Side-chain changes in a nanobody designed against a clostridial CheW-like protein

The target is a CheW-like domain-containing protein from Clostridia.

Target sequence: MQELLNHQYIVFQILDEKYALKILDIYEIIKLQKITTVSNTKGFLEGVINLRGKIVPIVNVHKRFGIPSYKISKSTRIVVVKPRDEMIGIIVDGVNQVVKFKDVQPSLDIVSGIEGTYFEGMGVTSEGVVNIMNIDKVLYEE

Starting nanobody, numbered sequentially along the chain: QVQLQESGGGLVQPGGSLRLSCAASGTSFNRNTFGWYRQAPGKERELVASIFRGGYTVYAESVEGRFTISRDNVKNTLYLQMNSLKPEDTAMYYCRDFRRDSWGQGTQVTVSS

The predicted pose of the binder on its target:
């Protein structure tokens, strides 16, 4: 938990919940682009985009978390991360501000119907609690 | 190797404005993520603004609406426009190249009447 306090985070939204990723883990943030659908063997893979000549797979985090609905808006963004040196984008409903948490608490076993293994902890802010996403588990764990 | 040099700091009255510059050399400036950090006396260094590769910007809540990060890819220069300055903005300001984990030397901003 103390190591998580030593980082600054970008807060973003998925529906009415706030989540965070370490700012250093984020490669790029872009507006939603047309996503080219590919073979859809896993429901949370929306498809791919062409980002300056590179094909980037796009994961829908709503579907990854088993959330049955989401709505595209002007605030919809793709957050590109580069775990294991490969670019992957995640669709989020909006990107908020940079924060440094004053305290971090352990994740619950279940967070709003989502298994707590997808999170590294909960960051405490003056406005409430923010779930710190474990990007490797979101993208690679089954 | 990346070398970063901040400039533009100084003494300013509350409500005033300053524009900080960070000159970068030895890097592909256009494709890097940069940030401005500040460190007030007795406090840890904190990120106040960042510009990602591709141009997306994010801010700390304490400076949002008052500070603007930007860059000039031709001049390889990162900027921080600081408006409506407050005494609590007093700090040493540093630029950082996130991909190379490189820092500048810092430039002092002092907001005092």
């Amino acid at each position: 938990m103390q190591e998580l306090l030593n980082h600054q985070y970008i807060v973003f939204q998925i529906l009415d919940e706030k989540y965070a990723l370490k700012i250093l883990d984020i490669y790029e943030i872009i507006k939603l682009q047309k996503i080219t659908t590919v073979s859809n063997t896993k429901g949370f893979l929306e498809g791919v985009i062409n980002l300056r000549g590179k094909i980037v797979p796009i994961v829908n985090v709503h579907k990854r978390f088993g959330i049955p609905s989401y709505k595209i808006s002007k605030s919809t963004r793709i957050v590109v991360v580069k775990p294991r040196d490969e670019m992957i984008g995640i669709i989020v409903d909006g990107v908020n501000q940079v924060v440094k948490f004053k305290d971090v608490q352990p994740s619950l076993d279940i967070v709003s119907g989502i298994e707590g293994t997808y999170f590294e902890g909960m960051g405490v802010t003056s406005e409430g609690v923010v779930n710190i996403m474990n990007i490797d588990k979101v993208l690679y764990e089954e | 190797q990346v070398q970063l040099q901040e400039s533009g700091g100084g003494l300013v009255q509350p409500g005033g404005s300053l524009r900080l510059s960070c000159a970068a050399s030895g890097t592909s400036f256009n494709r890097n993520t940069f940030g401005w950090y500040r460190q007030a006396p007795g406090k840890e260094r904190e990120l106040v603004a960042s510009i990602f590769r591709g141009g997306y910007t994010v801010y700390a809540e304490s400076v949002e609406g008052r500070f603007t990060i930007s860059r000039d890819n031709v001049k390889n220069t990162l900027y921080l426009q600081m408006n409506s300055l407050k005494p609590e903005d007093t700090a040493m300001y540093y630029c950082r190249d996130f991909r190379r984990d490189s820092w500048g030397q810092g430039t002092q901003v002092t907001v005092s009447s």

All structures are computed rather than measured, as is every judgment of whether a change strengthens, weakens or maintains binding.

The first candidate, R31Y + Y56L + F98Y, is likely a large setback relative to the starting design. In that parent, binder Arg31 in CDR1 lies near the like-charged target Arg52, Tyr56 in CDR2 rests against target Ile29 and Val95, and Phe98 in CDR3 meets target Ile23 and Leu24. The candidate cannot be placed reliably on the target, so its contacts are unknown and the loss cannot be assigned to any one change. The parent is kept.

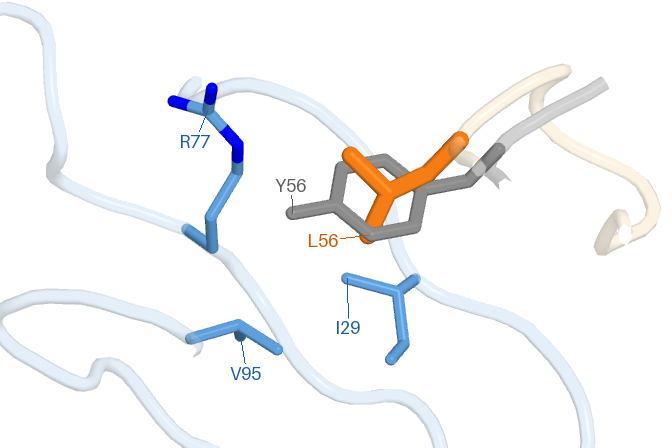
Y56L near target Ile29, Arg77 and Val95, with the old side chain in gray, the new one in orange and target residues in blue. Only one of the repeated predictions is pictured each time, with dashes for its possible hydrogen bonds; a bond that most other predictions lack is treated as absent in the text.

Our model estimates that F52V diminishes binding. The parent's Phe52, in CDR2, covers a hydrophobic patch formed by target Ile10, Ile23, Ile26 and Ile29, whereas valine touches only target Glu28. Binder Leu47 also loses its backbone hydrogen bond to target Gln8 and its contact with Ile23, although some new packing appears at target Gln8 and Gln97. Valine is probably too short to reach across the patch, and the change is dropped.

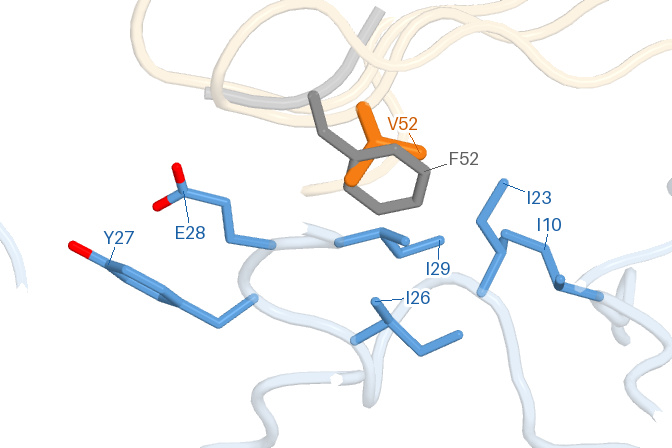
F52V with target Ile10, Ile23, Ile26, Tyr27, Glu28 and Ile29.

On this prediction, R53Q would make binding stronger. Binder Arg53 in CDR2 lies against target Tyr27 and Glu28 and hydrogen-bonds to the Tyr27 backbone. Glutamine instead touches and hydrogen-bonds to target Arg52. In addition, the backbone of binder Gly54 gains a hydrogen bond to target Glu28, and binder Arg99 bonds to target Tyr27 and the Leu24 backbone. A neutral amide can accept a hydrogen bond from arginine without charge repulsion, which may explain the gain. This candidate becomes the parent.

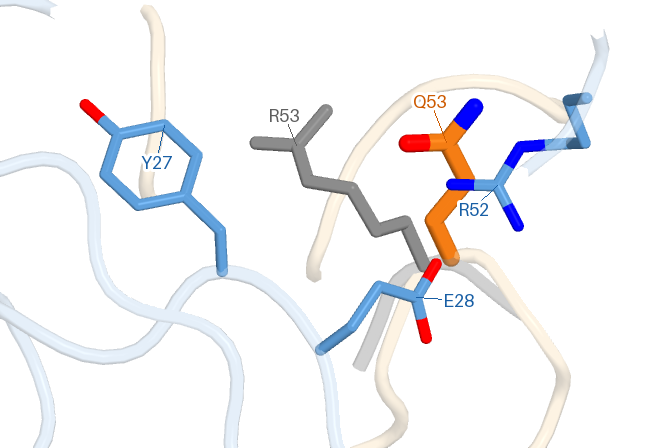
R53Q with target Tyr27, Glu28 and Arg52.

The neighboring change G54S is likely an improvement. Glycine offers only its backbone hydrogen bond to target Glu28. Serine keeps that bond, sits against Glu28, and adds hydrogen bonds to that residue and to the backbone of target Ile29. A small hydroxyl side chain appears well matched to the polar groups along this target strand. Elsewhere, binder Glu64 reaches target Gln97, while binder Phe52 leaves target Ile10, Phe98 leaves target Ile23, and Arg99 loses its bond to target Leu24. The serine is carried forward alongside Gln53.

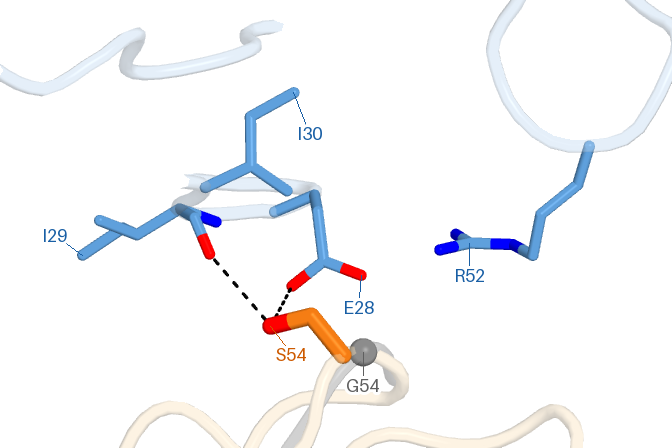
G54S with target Glu28, Ile29, Ile30 and Arg52.

Our model estimates that Y56F leaves binding about the same. In the current parent, Tyr56 lies against target Ile29, Arg77 and Val95, and phenylalanine meets the same residues. Binder Phe52 and Phe98 recover their respective contacts with target Ile10 and Ile23, with no clear net benefit. The ring therefore seems to do the work at position 56, with little contribution from the hydroxyl. The parent retains tyrosine.

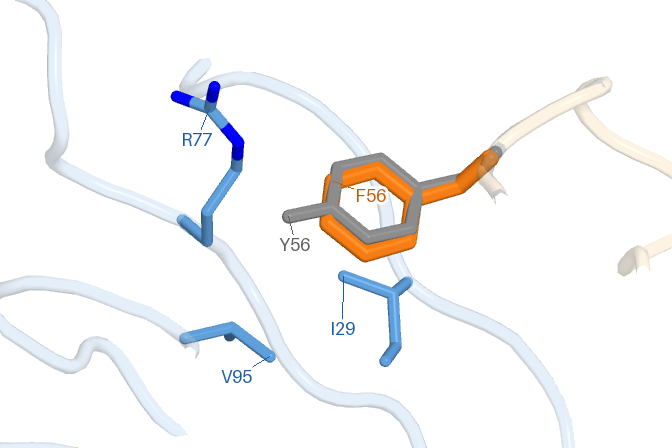
Y56F with target Ile29, Arg77 and Val95.

On this prediction, Y56E would make binding much weaker. The change replaces the ring lying across target Ile29, Arg77 and Val95 with a flexible, charged side chain, and no dependable binding arrangement emerges. Glutamate could in principle pair with Arg77, but it offers little nonpolar surface to the isoleucine and valine, which is a plausible source of the loss. It is not adopted.

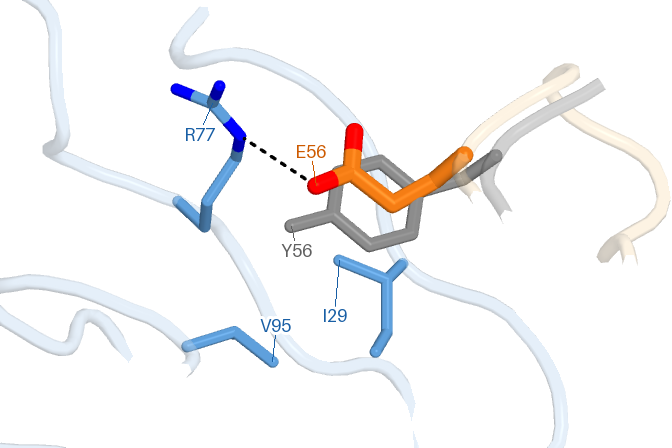
Y56E with target Ile29, Arg77 and Val95.

Y56L, now made alone, is likely a major setback. The position of the nanobody is again uncertain, so no leucine contacts can be compared with those of the tyrosine. Because leucine is nonpolar, the result suggests that hydrophobicity is insufficient and that the breadth of a flat ring matters against target Ile29, Arg77 and Val95. This change may also have contributed to the first candidate's loss, although that parent was different. Tyr56 stays.

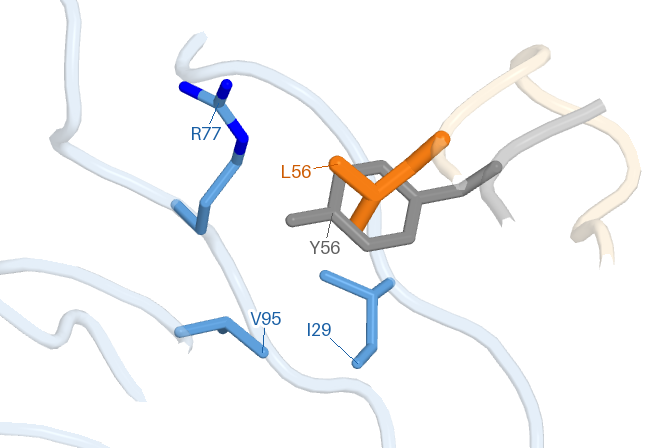
Y56L with target Ile29, Arg77 and Val95.

Our model estimates that S54R sharply diminishes binding. Arginine keeps the backbone hydrogen bond and packing with target Glu28, but lacks the serine's additional bonds to Glu28 and the Ile29 backbone. It also brings a positive charge close to target Arg52. Binder Gln53 no longer rests against that arginine, and Tyr56 loses target Arg77. Charge repulsion and the missing hydrogen bonds probably outweigh the packing gained elsewhere, and the parent keeps Ser54.

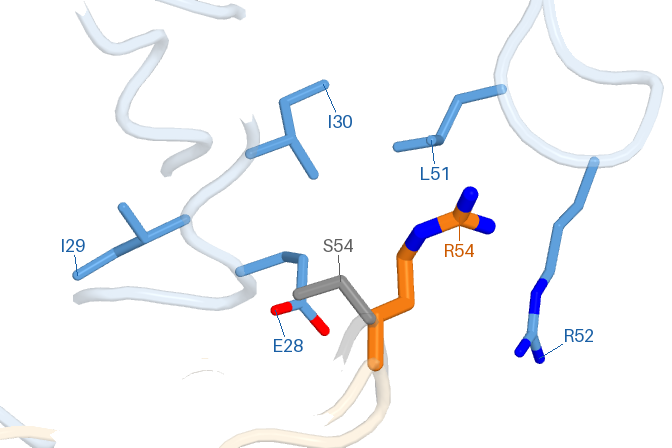
S54R with target Glu28, Ile29, Ile30, Leu51 and Arg52.

On this prediction, F29I + R99D + D101N would make binding stronger. Binder positions 29 in CDR1 and 101 in CDR3 have no persistent contact with the target before or after the changes. Binder Arg99 in CDR3 touches target Tyr27 and hydrogen-bonds to its backbone, and aspartate gives up these interactions. Binder Glu61 also loses contact with target Gln97. The contacts do not explain the gain, and no change can be credited individually. All three enter the new parent.

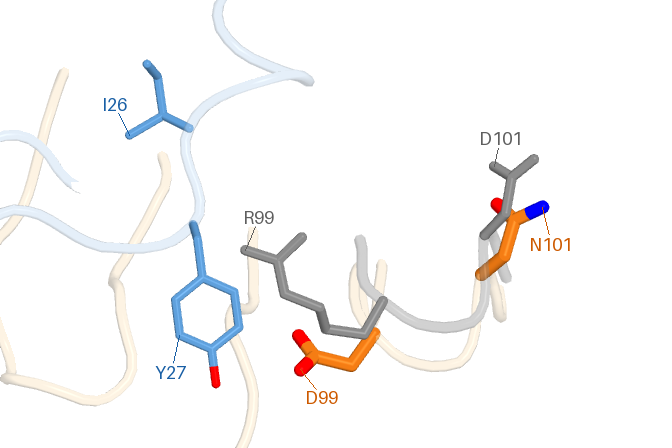
R99D + D101N with target Ile26 and Tyr27.

T33D is likely a large setback. Binder Thr33 in CDR1 only grazes target Tyr27, and aspartate makes similarly marginal contact with Tyr27 and Ile26. Such small differences do not account for the outcome. One possibility is that a carboxylate is costly to shield from water beside these largely nonpolar residues when it has no charged partner. Threonine is retained.

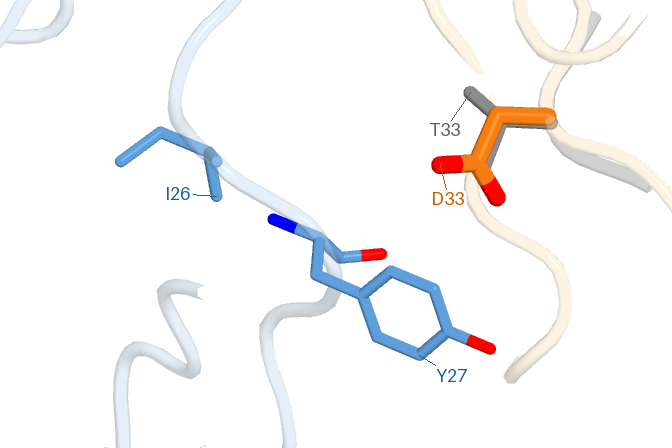
T33D with target Ile26 and Tyr27.

Our model estimates that F52T greatly diminishes binding. In this parent, the Phe52 ring lies along target Ile26, Tyr27, Glu28 and Ile29. With threonine, the complex has no well-defined arrangement. Threonine resembles the earlier valine in size but is more polar, so it would presumably both leave the isoleucines uncovered and suit them poorly. The parent is unchanged.

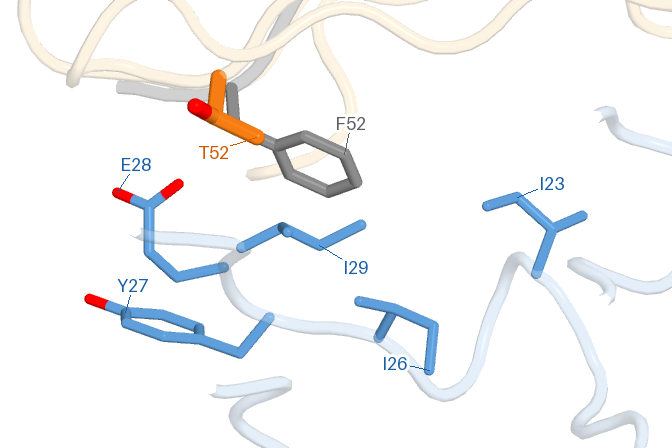
F52T laid onto the parent's pose, with target Ile23, Ile26, Tyr27, Glu28 and Ile29.

On this prediction, F52W would make binding much weaker. Tryptophan keeps the phenylalanine's contacts from target Ile26 to Ile29 and extends to Ile10 and Ile23. Binder Val58 also gains target Gln97, and Phe98 gains target Ile23. In the framework, however, binder Glu61 loses its backbone hydrogen bond with target Val98, and Glu64 leaves target Gln97. The larger ring may shift the nanobody enough to disturb these contacts, so touching more of the target need not mean a better fit. Phe52 stays.

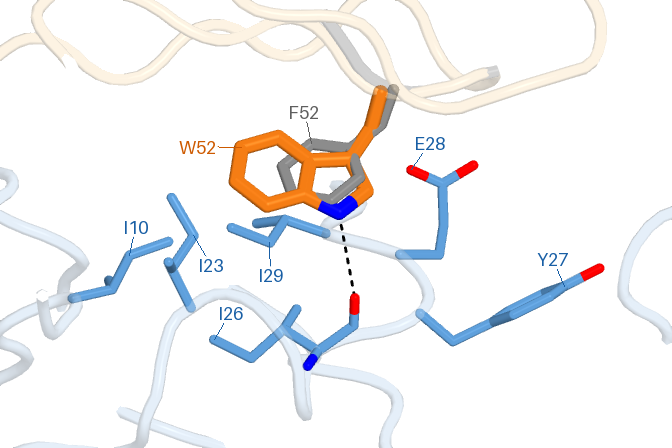
F52W with target Ile10, Ile23, Ile26, Tyr27, Glu28 and Ile29.

F52N is likely a substantial setback. A short polar amide replaces the ring beside target Ile26 and Ile29, and the model finds no convincing placement for the nanobody. Together with valine, threonine and tryptophan, this suggests that the site needs a nonpolar group close to phenylalanine in size and shape. The change is discarded.

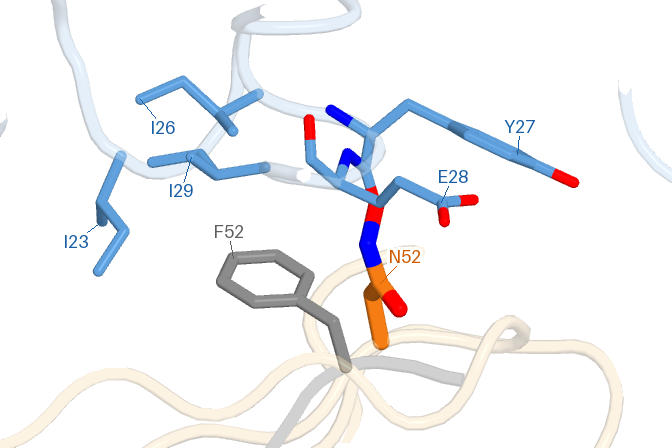
F52N with target Ile23, Ile26, Tyr27, Glu28 and Ile29.

Our model estimates that Y56V diminishes binding. Valine still touches target Ile29 but no longer reaches Arg77 or Val95. Binder Ser54 also stops packing against target Glu28, while Glu61 regains target Gln97. The smaller footprint is consistent with a preference for a ring at position 56, although the contacts do not explain why valine costs less than leucine did in the preceding parent. Tyrosine is kept.

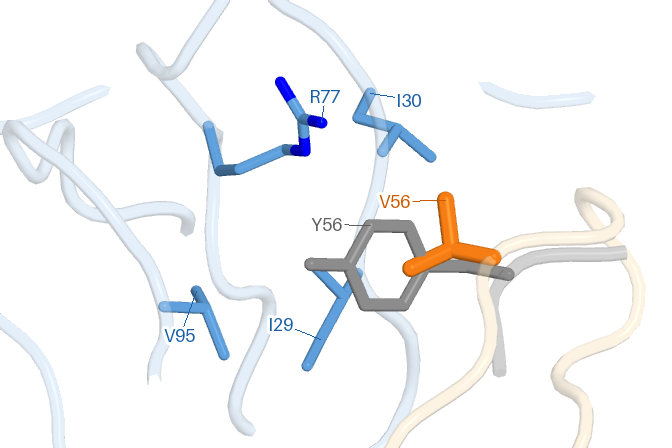
Y56V with target Ile29, Ile30, Arg77 and Val95.

On this prediction, F52Y + Q53R + Y56E would make binding weaker. Tyr52 meets the same target residues as phenylalanine. Arg53 touches target Tyr27 and forms a salt bridge with Glu28, but trades the glutamine's hydrogen bond to target Arg52 for a close approach of like charges. Glu56 forms a salt bridge with target Arg77 and touches Ile29 and Lys31, while losing Val95. Binder Ser54 also loses a hydrogen bond to target Glu28, and Phe98 leaves target Leu24. The new salt bridges apparently do not repay these losses. The decline is smaller than for Y56E alone in an earlier parent, but the separate effects cannot be resolved, and none of these changes is kept.

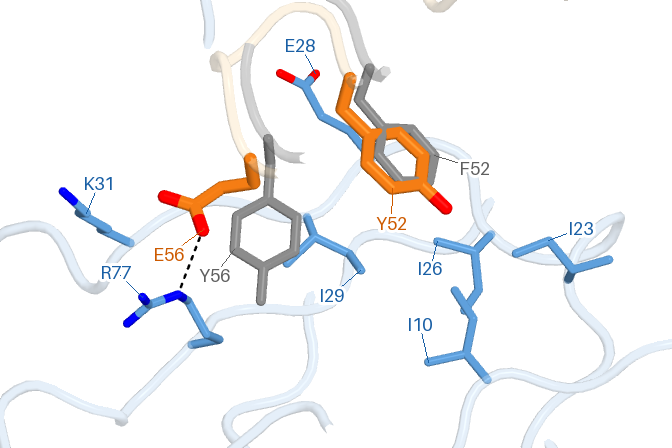
F52Y + Y56E with target Ile10, Ile23, Ile26, Glu28, Ile29, Lys31 and Arg77.

The best design overall carries F29I + R53Q + G54S + R99D + D101N. It is predicted to bind far better than the starting nanobody, and its interface is modelled with confidence.

Final sequence: QVQLQESGGGLVQPGGSLRLSCAASGTSINRNTFGWYRQAPGKERELVASIFQSGYTVYAESVEGRFTISRDNVKNTLYLQMNSLKPEDTAMYYCRDFDRNSWGQGTQVTVSS

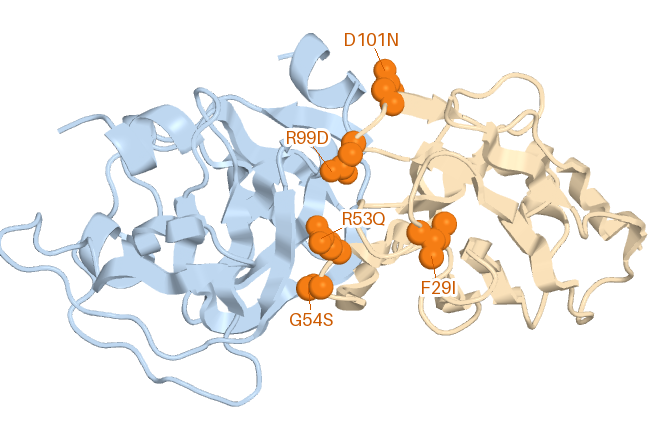
The final complex, with the target in pale blue, the binder in pale orange and the side chains that differ from the start as orange spheres.

The predictions favor an interface centered on CDR2, with rings on either side of a polar pair. Binder position 52 is best served by phenylalanine along target Ile26 to Ile29, and position 56 by tyrosine or phenylalanine over target Ile29, Arg77 and Val95. Between them, a neutral glutamine at 53 hydrogen-bonds to target Arg52, and a small serine at 54 bonds to target Glu28 and the Ile29 backbone.

Supporting contacts come from binder Leu47 and Val58 against target Ile10, Ile23 and Val98, from backbone hydrogen bonds of binder Tyr59 and Glu61 to target Val98, from binder Glu44 paired with target Lys100, and from binder Phe98 against target Leu24. None of these binder positions is varied alone, so their side-chain preferences remain open. The predictions argue against arginine at binder positions 53 and 54 near the target's own Arg52, aspartate at 33, small side chains or tryptophan at 52, and replacing the ring at 56 with an aliphatic or acidic side chain.